Target, a four-helix bundle copper-binding protein from Pseudomonadota: MTTTANPYQACIDACNACVIACNECFAGCLKEDDPKMMARCMALDVDCAAICSLSVGAMARNSEMAKHFCRLCSEICLACANECAHHQHDHCVRCAETCRACSKACLAMVN

Starting binder, a nanobody: DVQLQASGGGSVQAGGSLRLSCVASQNSVGSRFAGWYRQVPGSQRERVALIIGRYIDYAGSVEGRFTISRDNAKNSIYLQMNNLKPEDSAVYYCRAFPSRSYWGQGTQVTVSS

Predicted complex (target, then binder):
């Protein structure tokens, strides 16, 4: 996977999609009949959206800390993806798929 | 609502190529998640390829042989499948996640040894 202008651009795209998917998942979980059963998913959605947003900013600035953020982002996105995958609602499925892709994208930036 | 139309399936000998197309009824394949999935009878659908903006990822079993691409002007995504193997035989589905999940109708790919 190669970009011509910003080596982080593919990862930025994945993280931006993840920010959106995680926030949509949080909102969807909040509206479910039994939000208590979604508590862990919702908590990880918040963490994942936050670290993805921070990582996008760092990558866009070519920050010397960008790879450190990507390492943590990869870990949090994977945890979020694994939790969301336990649920069948569309917002959970989308979040799980997007977060898993983002985790892989971020891991590729480490080094 | 978005309608997705998948096409391009067919029968081919092992080693051959096919190109699948998926046309969206409106602009829903842009920078958000889109991808190709496949399913053999009795199994769950498995992801083959995905595209999110400029990020592209493939299942290990197809990497190097399949290429996903997108044409935003035509609201389409494609899957170029080269060096096809009998284990690639499946019904292939395209998927888009603009605001909720949309699936195309499946297109059958059959690879003979």
């Amino acid at each position: 996977m190669t970009t011509t202008a910003n080596p982080y651009q593919a990862c930025i795209d994945a993280c931006n999609a993840c920010v959106i998917a995680c926030n949509e998942c949080f909102a969807g979980c909040l509206k479910e009949d039994d939000p208590k059963m979604m508590a862990r998913c919702m908590a990880l959605d918040v963490d994942c959206a936050a670290i993805c947003s921070l990582s996008v900013g760092a990558m866009a600035r070519n920050s010397e800390m960008a790879k450190h953020f990507c390492r943590l982002c990869s870990e949090i996105c994977l945890a979020c993806a694994n939790e969301c995958a336990h649920h069948q609602h569309d917002h959970c499925v989308r979040c799980a798929e997007t977060c898993r892709a983002c985790s892989k994208a971020c891991l590729a930036m480490v080094n | 609502d978005v309608q997705l139309q998948a096409s391009g399936g067919g029968s081919v000998q092992a080693g051959g190529s096919l190109r699948l197309s998926c046309v969206a009824s409106q602009n829903s394949v842009g920078s958000r998640f889109a991808g190709w999935y496949r399913q053999v009878p009795g199994s769950q659908r498995e992801r083959v390829a995905l595209i999110i903006g400029r990020y592209i990822d493939y299942a290990g079993s197809v990497e190097g042989r399949f290429t996903i691409s997108r044409d935003n002007a035509k609201n389409s995504i494609y899957l170029q499948m080269n060096n096809l193997k009998p284990e690639d035989s499946a019904v292939y589905y395209c998927r888009a996640f603009p605001s909720r999940s949309y699936w195309g109708q499946g297109t059958q790919v059959t690879v003979s040894s």

All structures and effects on binding were computed, not measured. Residues are numbered sequentially along each chain, not by an antibody scheme.

The site was mostly helical, with a patch of alanines among charged residues. Binder Y55, in CDR2, covered target A10, A14, A101 and A105, while its neighbours R54 and D57 formed salt bridges with target D13 and K104, respectively. Target E97 formed salt bridges with binder R47 and R95, accepted a hydrogen bond from binder Y37, and lay against binder F33 and F97. In CDR1, R32 paired with target E24.

## Trial 1: F33M and D57Y

Combining F33M in CDR1 with D57Y in CDR2 sharply decreased predicted affinity relative to the starting design, which served as the baseline. The variant could not be placed reliably on the target. Methionine removed the ring beside target E97, and tyrosine removed the charge that paired with target K104. Either loss could have mattered.

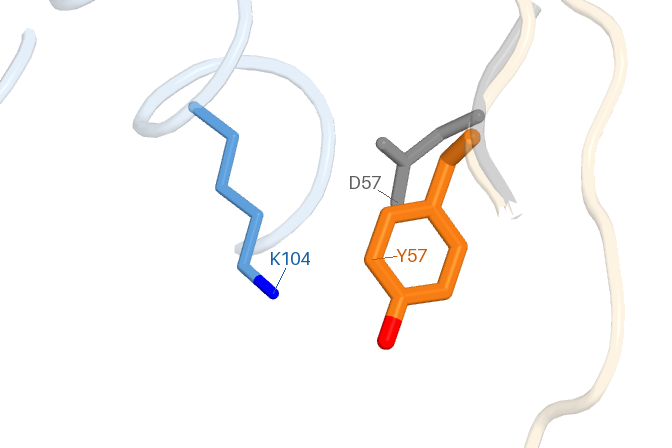
D57Y beside target K104, with the old side chain gray, the new one orange and the target blue. Each close-up shows one of several predicted models, with close polar atoms joined by dashes; some don't hold up in repeat predictions, and the text doesn't count them.

## Trial 2: D57V and F97L

With D57V and the CDR3 replacement F97L, predicted affinity again fell steeply, and no dependable pose emerged. Valine could not form a salt bridge with target K104, while leucine offered less surface than the ring that had rested on target V93, R94 and E97.

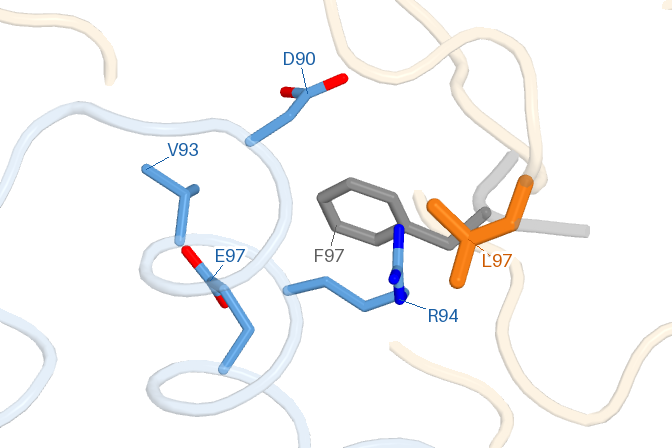
F97L laid onto the baseline pose, with target D90, V93, R94 and E97.

## Trial 3: F33Q and R54D

Predicted affinity decreased with F33Q and R54D. Binder Q33 traded contact with target E97 for packing and a hydrogen bond at target T98. Binder D54 kept the backbone hydrogen bond to target D13 but put two negative charges together, probably at a cost. Binder R95 also lost its salt bridge, and new packing by binder I52 and S101 evidently did not compensate.

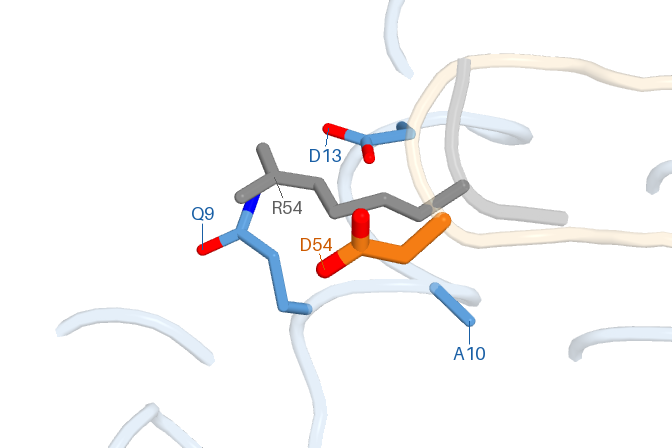
R54D with target Q9, A10 and D13.

## Trial 4: R32F and R100Y

R32F, together with R100Y in CDR3, lowered predicted affinity. Binder Y100 lay against target R94, which the arginine had only grazed, but binder F32 gave up the salt bridge to target E24 and found no stable partner. The bridge from binder R95 to target E97 also disappeared, so lost charge pairs may have outweighed added packing.

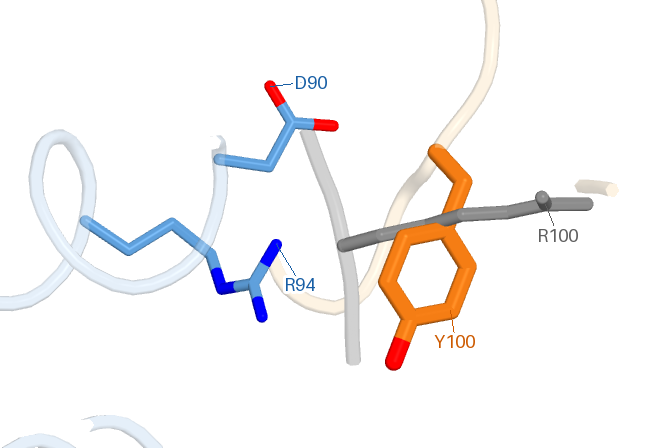
R100Y with target D90 and R94.

## Trial 5: Y58L and S99D

Y58L in CDR2 and S99D in CDR3 left predicted affinity essentially unchanged, and neither was kept. Both residues at binder position 58 only brushed target K104. Binder D99 preserved serine's backbone hydrogen bond to target R94, illustrating how a main-chain contact can survive a change of side chain.

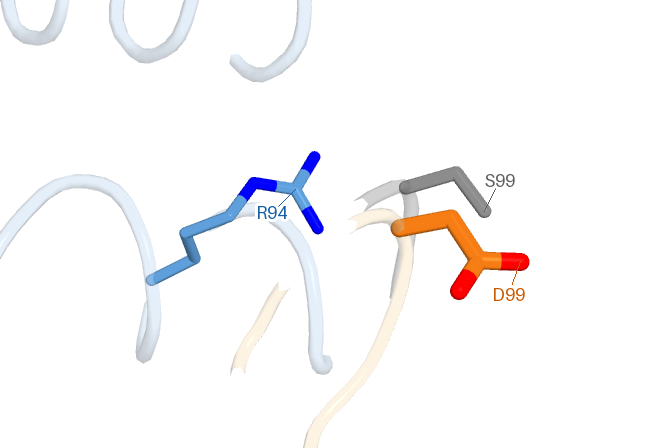
S99D beside target R94.

## Trial 6: R54D and D57I

A large decrease in predicted affinity followed R54D and D57I. The complex was too uncertain to reveal new contacts, but chemistry suggested a cause: CDR2 had lost the charges that paired with target D13 and K104.

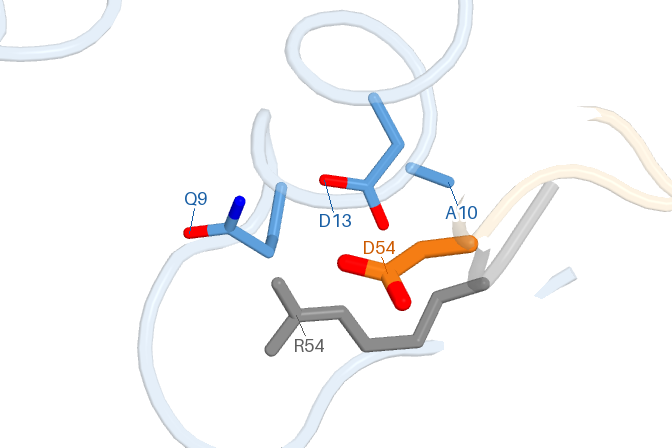
R54D laid onto the baseline pose, with target Q9, A10 and D13.

## Trial 7: S31N and R54Q

S31N in CDR1 and R54Q increased predicted affinity, and both entered the baseline. Binder position 31 made no lasting contact before or after. Binder Q54 gave up the salt bridge to target D13 but kept the backbone hydrogen bond, and its packing extended from target Q9 to A10. A neutral side chain may have suited this edge of the alanine patch, although neither replacement was tested alone.

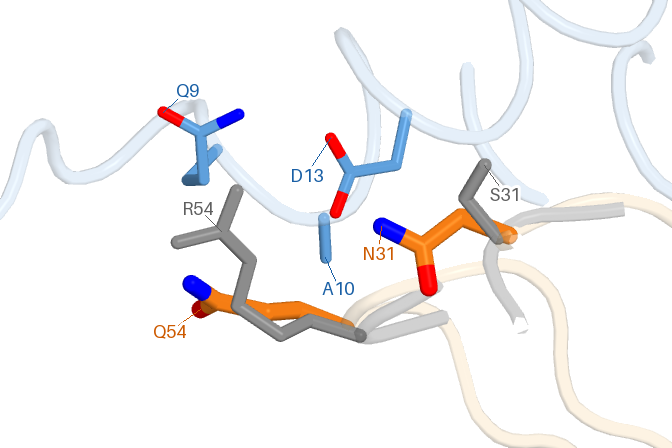
R54Q and S31N, with target Q9, A10 and D13.

## Trial 8: Q54M and Y55V

Against the new baseline, Q54M and Y55V greatly decreased predicted affinity. The binder shifted, and its M54 touched target D13 without the backbone hydrogen bond. Binder V55 reached only target D13 and A14, suggesting that valine was too small to span the alanine patch.

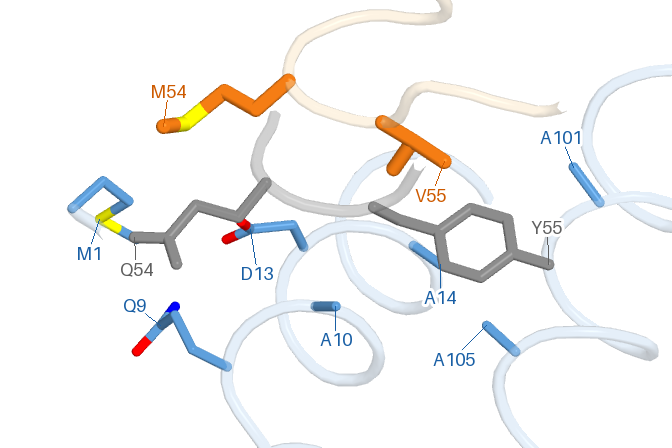
Y55V and Q54M, with target residues including A10, D13, A14, A101 and A105.

## Trial 9: Y55G and R100S

Predicted affinity dropped steeply with Y55G and R100S, leaving no trustworthy pose. Glycine had no side chain to cover the target's alanines. Serine replaced a binder arginine that, in this baseline, touched target Q88 and made a backbone hydrogen bond to target D90. The missing ring seemed the likelier cause.

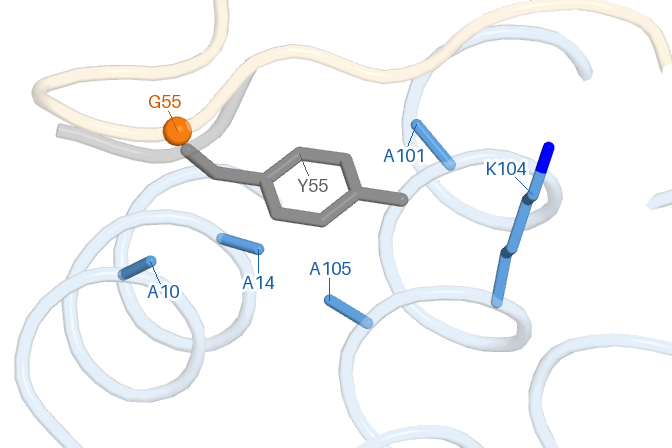
Y55G with target A10, A14, A101, K104 and A105.

## Trial 10: R32Q and Q54K

The replacements R32Q and Q54K reduced predicted affinity. Binder Q32 lost arginine's packing on target I20 and its salt bridge with target E24. Binder K54 retained the contact with target Q9 and the backbone hydrogen bond, but left target A10. Its positive charge did not restore a salt bridge to target D13.

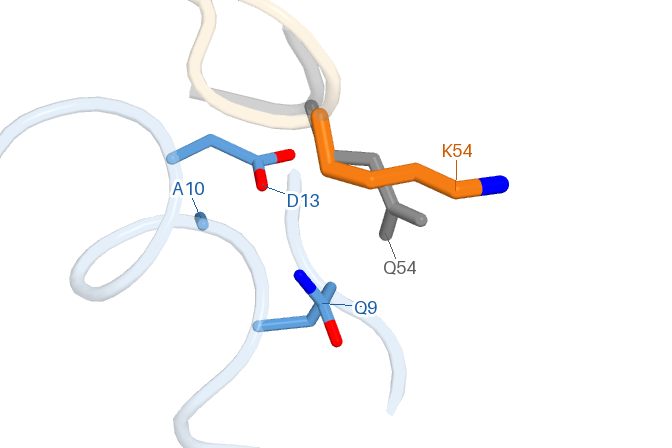
Q54K with target Q9, A10 and D13.

## Trial 11: F97W and P98D

Changing adjacent CDR3 residues through F97W and P98D decreased predicted affinity. Binder W97 kept contact with target R94 and added target E97. However, binder D98 only skimmed target E24 and R94, whereas proline had packed against target R94 and E97. Losing proline's packing and rigidity may have outweighed the larger ring.

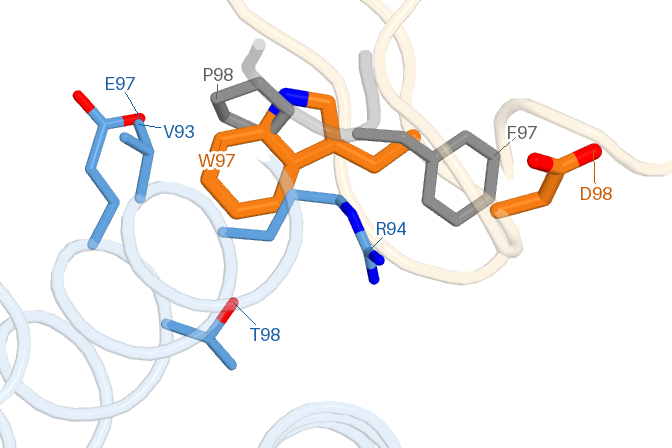
F97W and P98D, with target V93, R94, E97 and T98.

## Trial 12: D57A and R100Y

D57A with R100Y produced a large decrease in predicted affinity. No reliable pose showed whether binder Y100 could keep arginine's contacts with target Q88 and D90. Alanine could not pair with target K104, and the recurring steep losses pointed to binder D57, though it was never replaced alone.

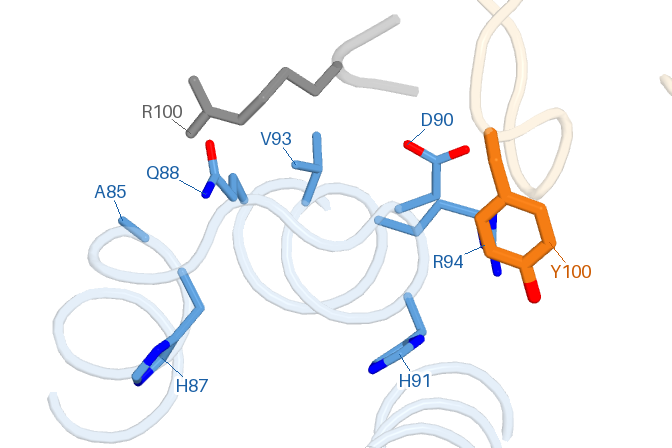
R100Y laid onto the baseline pose, with target residues including Q88, D90 and R94.

## Trial 13: G53A and R95K

Predicted affinity fell sharply after G53A in CDR2 and R95K in CDR3, and the binder's placement became uncertain. Alanine may have strained the loop where glycine had lightly touched target D13. Lysine kept the positive charge but lacked arginine's reach and forked hydrogen-bonding group, which pairing with target E97 may have required.

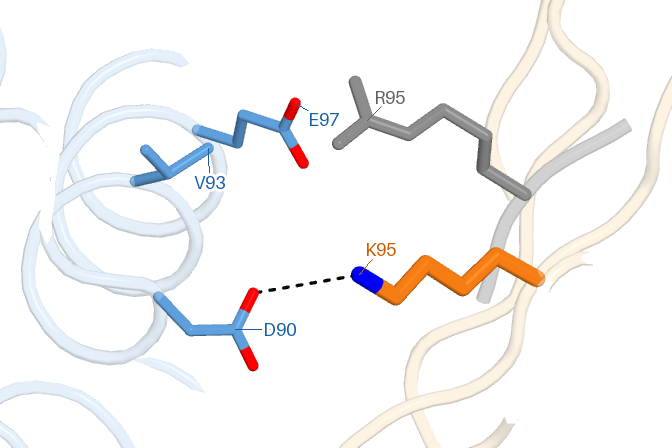
R95K with target D90, V93 and E97.

## Trial 14: R32F and Y55V

Together, R32F and Y55V greatly lowered predicted affinity. No clear binding mode remained, plausibly because the pair removed both the charge facing target E24 and the ring covering the target's alanine patch.

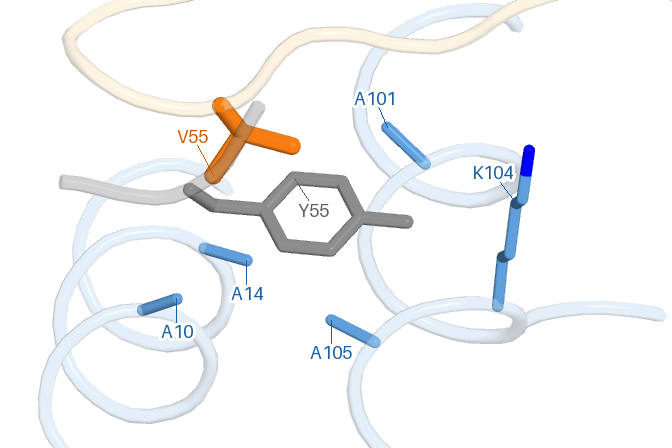
Y55V with target A10, A14, A101, K104 and A105.

## Trial 15: L50T and R100G

Predicted affinity increased with L50T in CDR2 and R100G, and both were carried forward. Binder T50 only grazed target A101, where leucine had packed, and binder G100 lost the contacts with target Q88 and D90. Meanwhile, binder F33 reached target A101, and binder R47 lay against the target's own R100 despite their like charges. Smaller side chains may have let the interface settle, but the contacts did not clearly explain the gain.

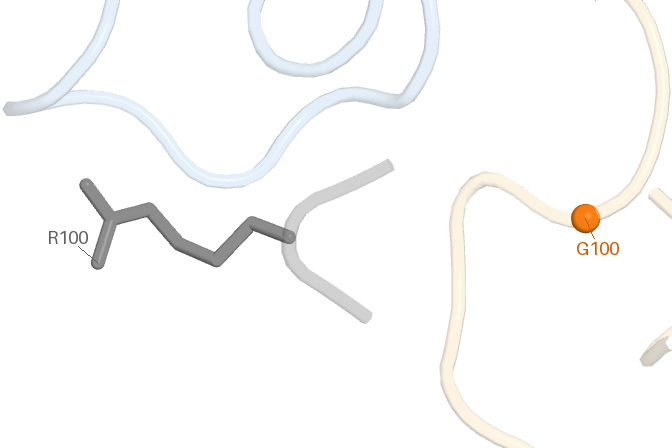
R100G, with the old binder laid onto the new pose and no target residue close enough to draw.

## Trial 16: F33A and F97Y

Relative to this baseline, F33A and F97Y decreased predicted affinity. Binder F33 had touched target E97, T98 and A101, but alanine reached only T98. Binder Y97 kept target R94 while losing V93 and E97. Framework residues Y37 and R47 also lost their bonds to target E97, suggesting that the phenylalanines had helped position that network.

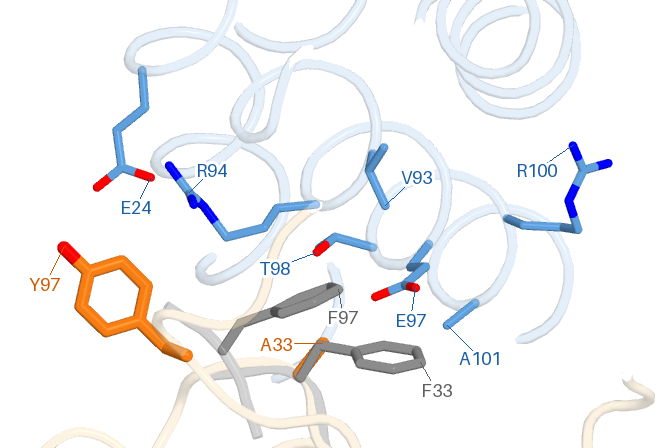
F97Y and F33A, with target residues including V93, R94, E97, T98 and A101.

## Trial 17: T50A and R95L

T50A and R95L brought a decrease in predicted affinity. Binder A50 lost only threonine's glancing contacts, whereas binder L95 could not maintain the salt bridge to target E97. That missing charge pair was the more likely cause.

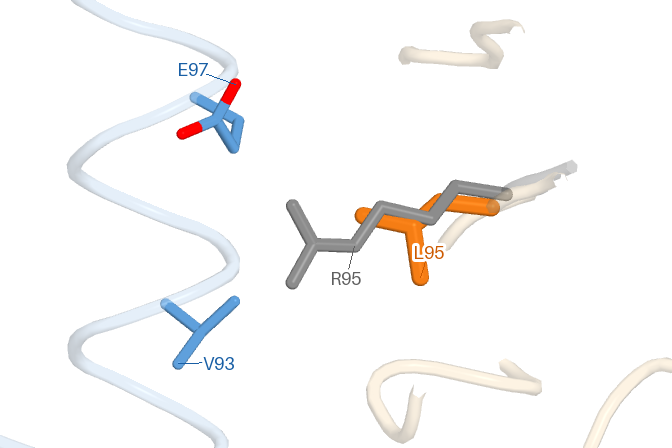
R95L with target V93 and E97.

## What the predictions favored

The best design carried S31N, L50T, R54Q and R100G, with a confidently modelled interface and much higher predicted affinity than the start.

Its sequence: DVQLQASGGGSVQAGGSLRLSCVASQNSVGNRFAGWYRQVPGSQRERVATIIGQYIDYAGSVEGRFTISRDNAKNSIYLQMNNLKPEDSAVYYCRAFPSGSYWGQGTQVTVSS

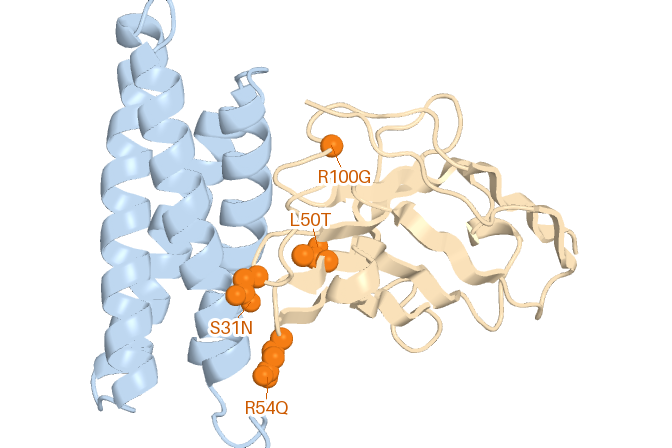
The final complex, with the target pale blue, the binder pale orange and side chains that differ from the start as orange spheres.

Because replacements came in pairs, preferences at single positions remained inferences. The predictions favored a broad aromatic ring at binder position 55 over the target's alanines, an acidic residue at 57 facing target K104, and arginine at 32 facing target E24. Around target E97, they favored binder arginines at 47 and 95, a hydrogen-bonding tyrosine at 37, and phenylalanines at 33 and 97. Neutral glutamine suited binder position 54, and smaller residues were accommodated at 50 and 100.

In the binder, the predictions argued against shrinking Y55 or F33, removing the charge of D57 or R32, placing an acid at 54 or 98, and replacing R95, even with lysine.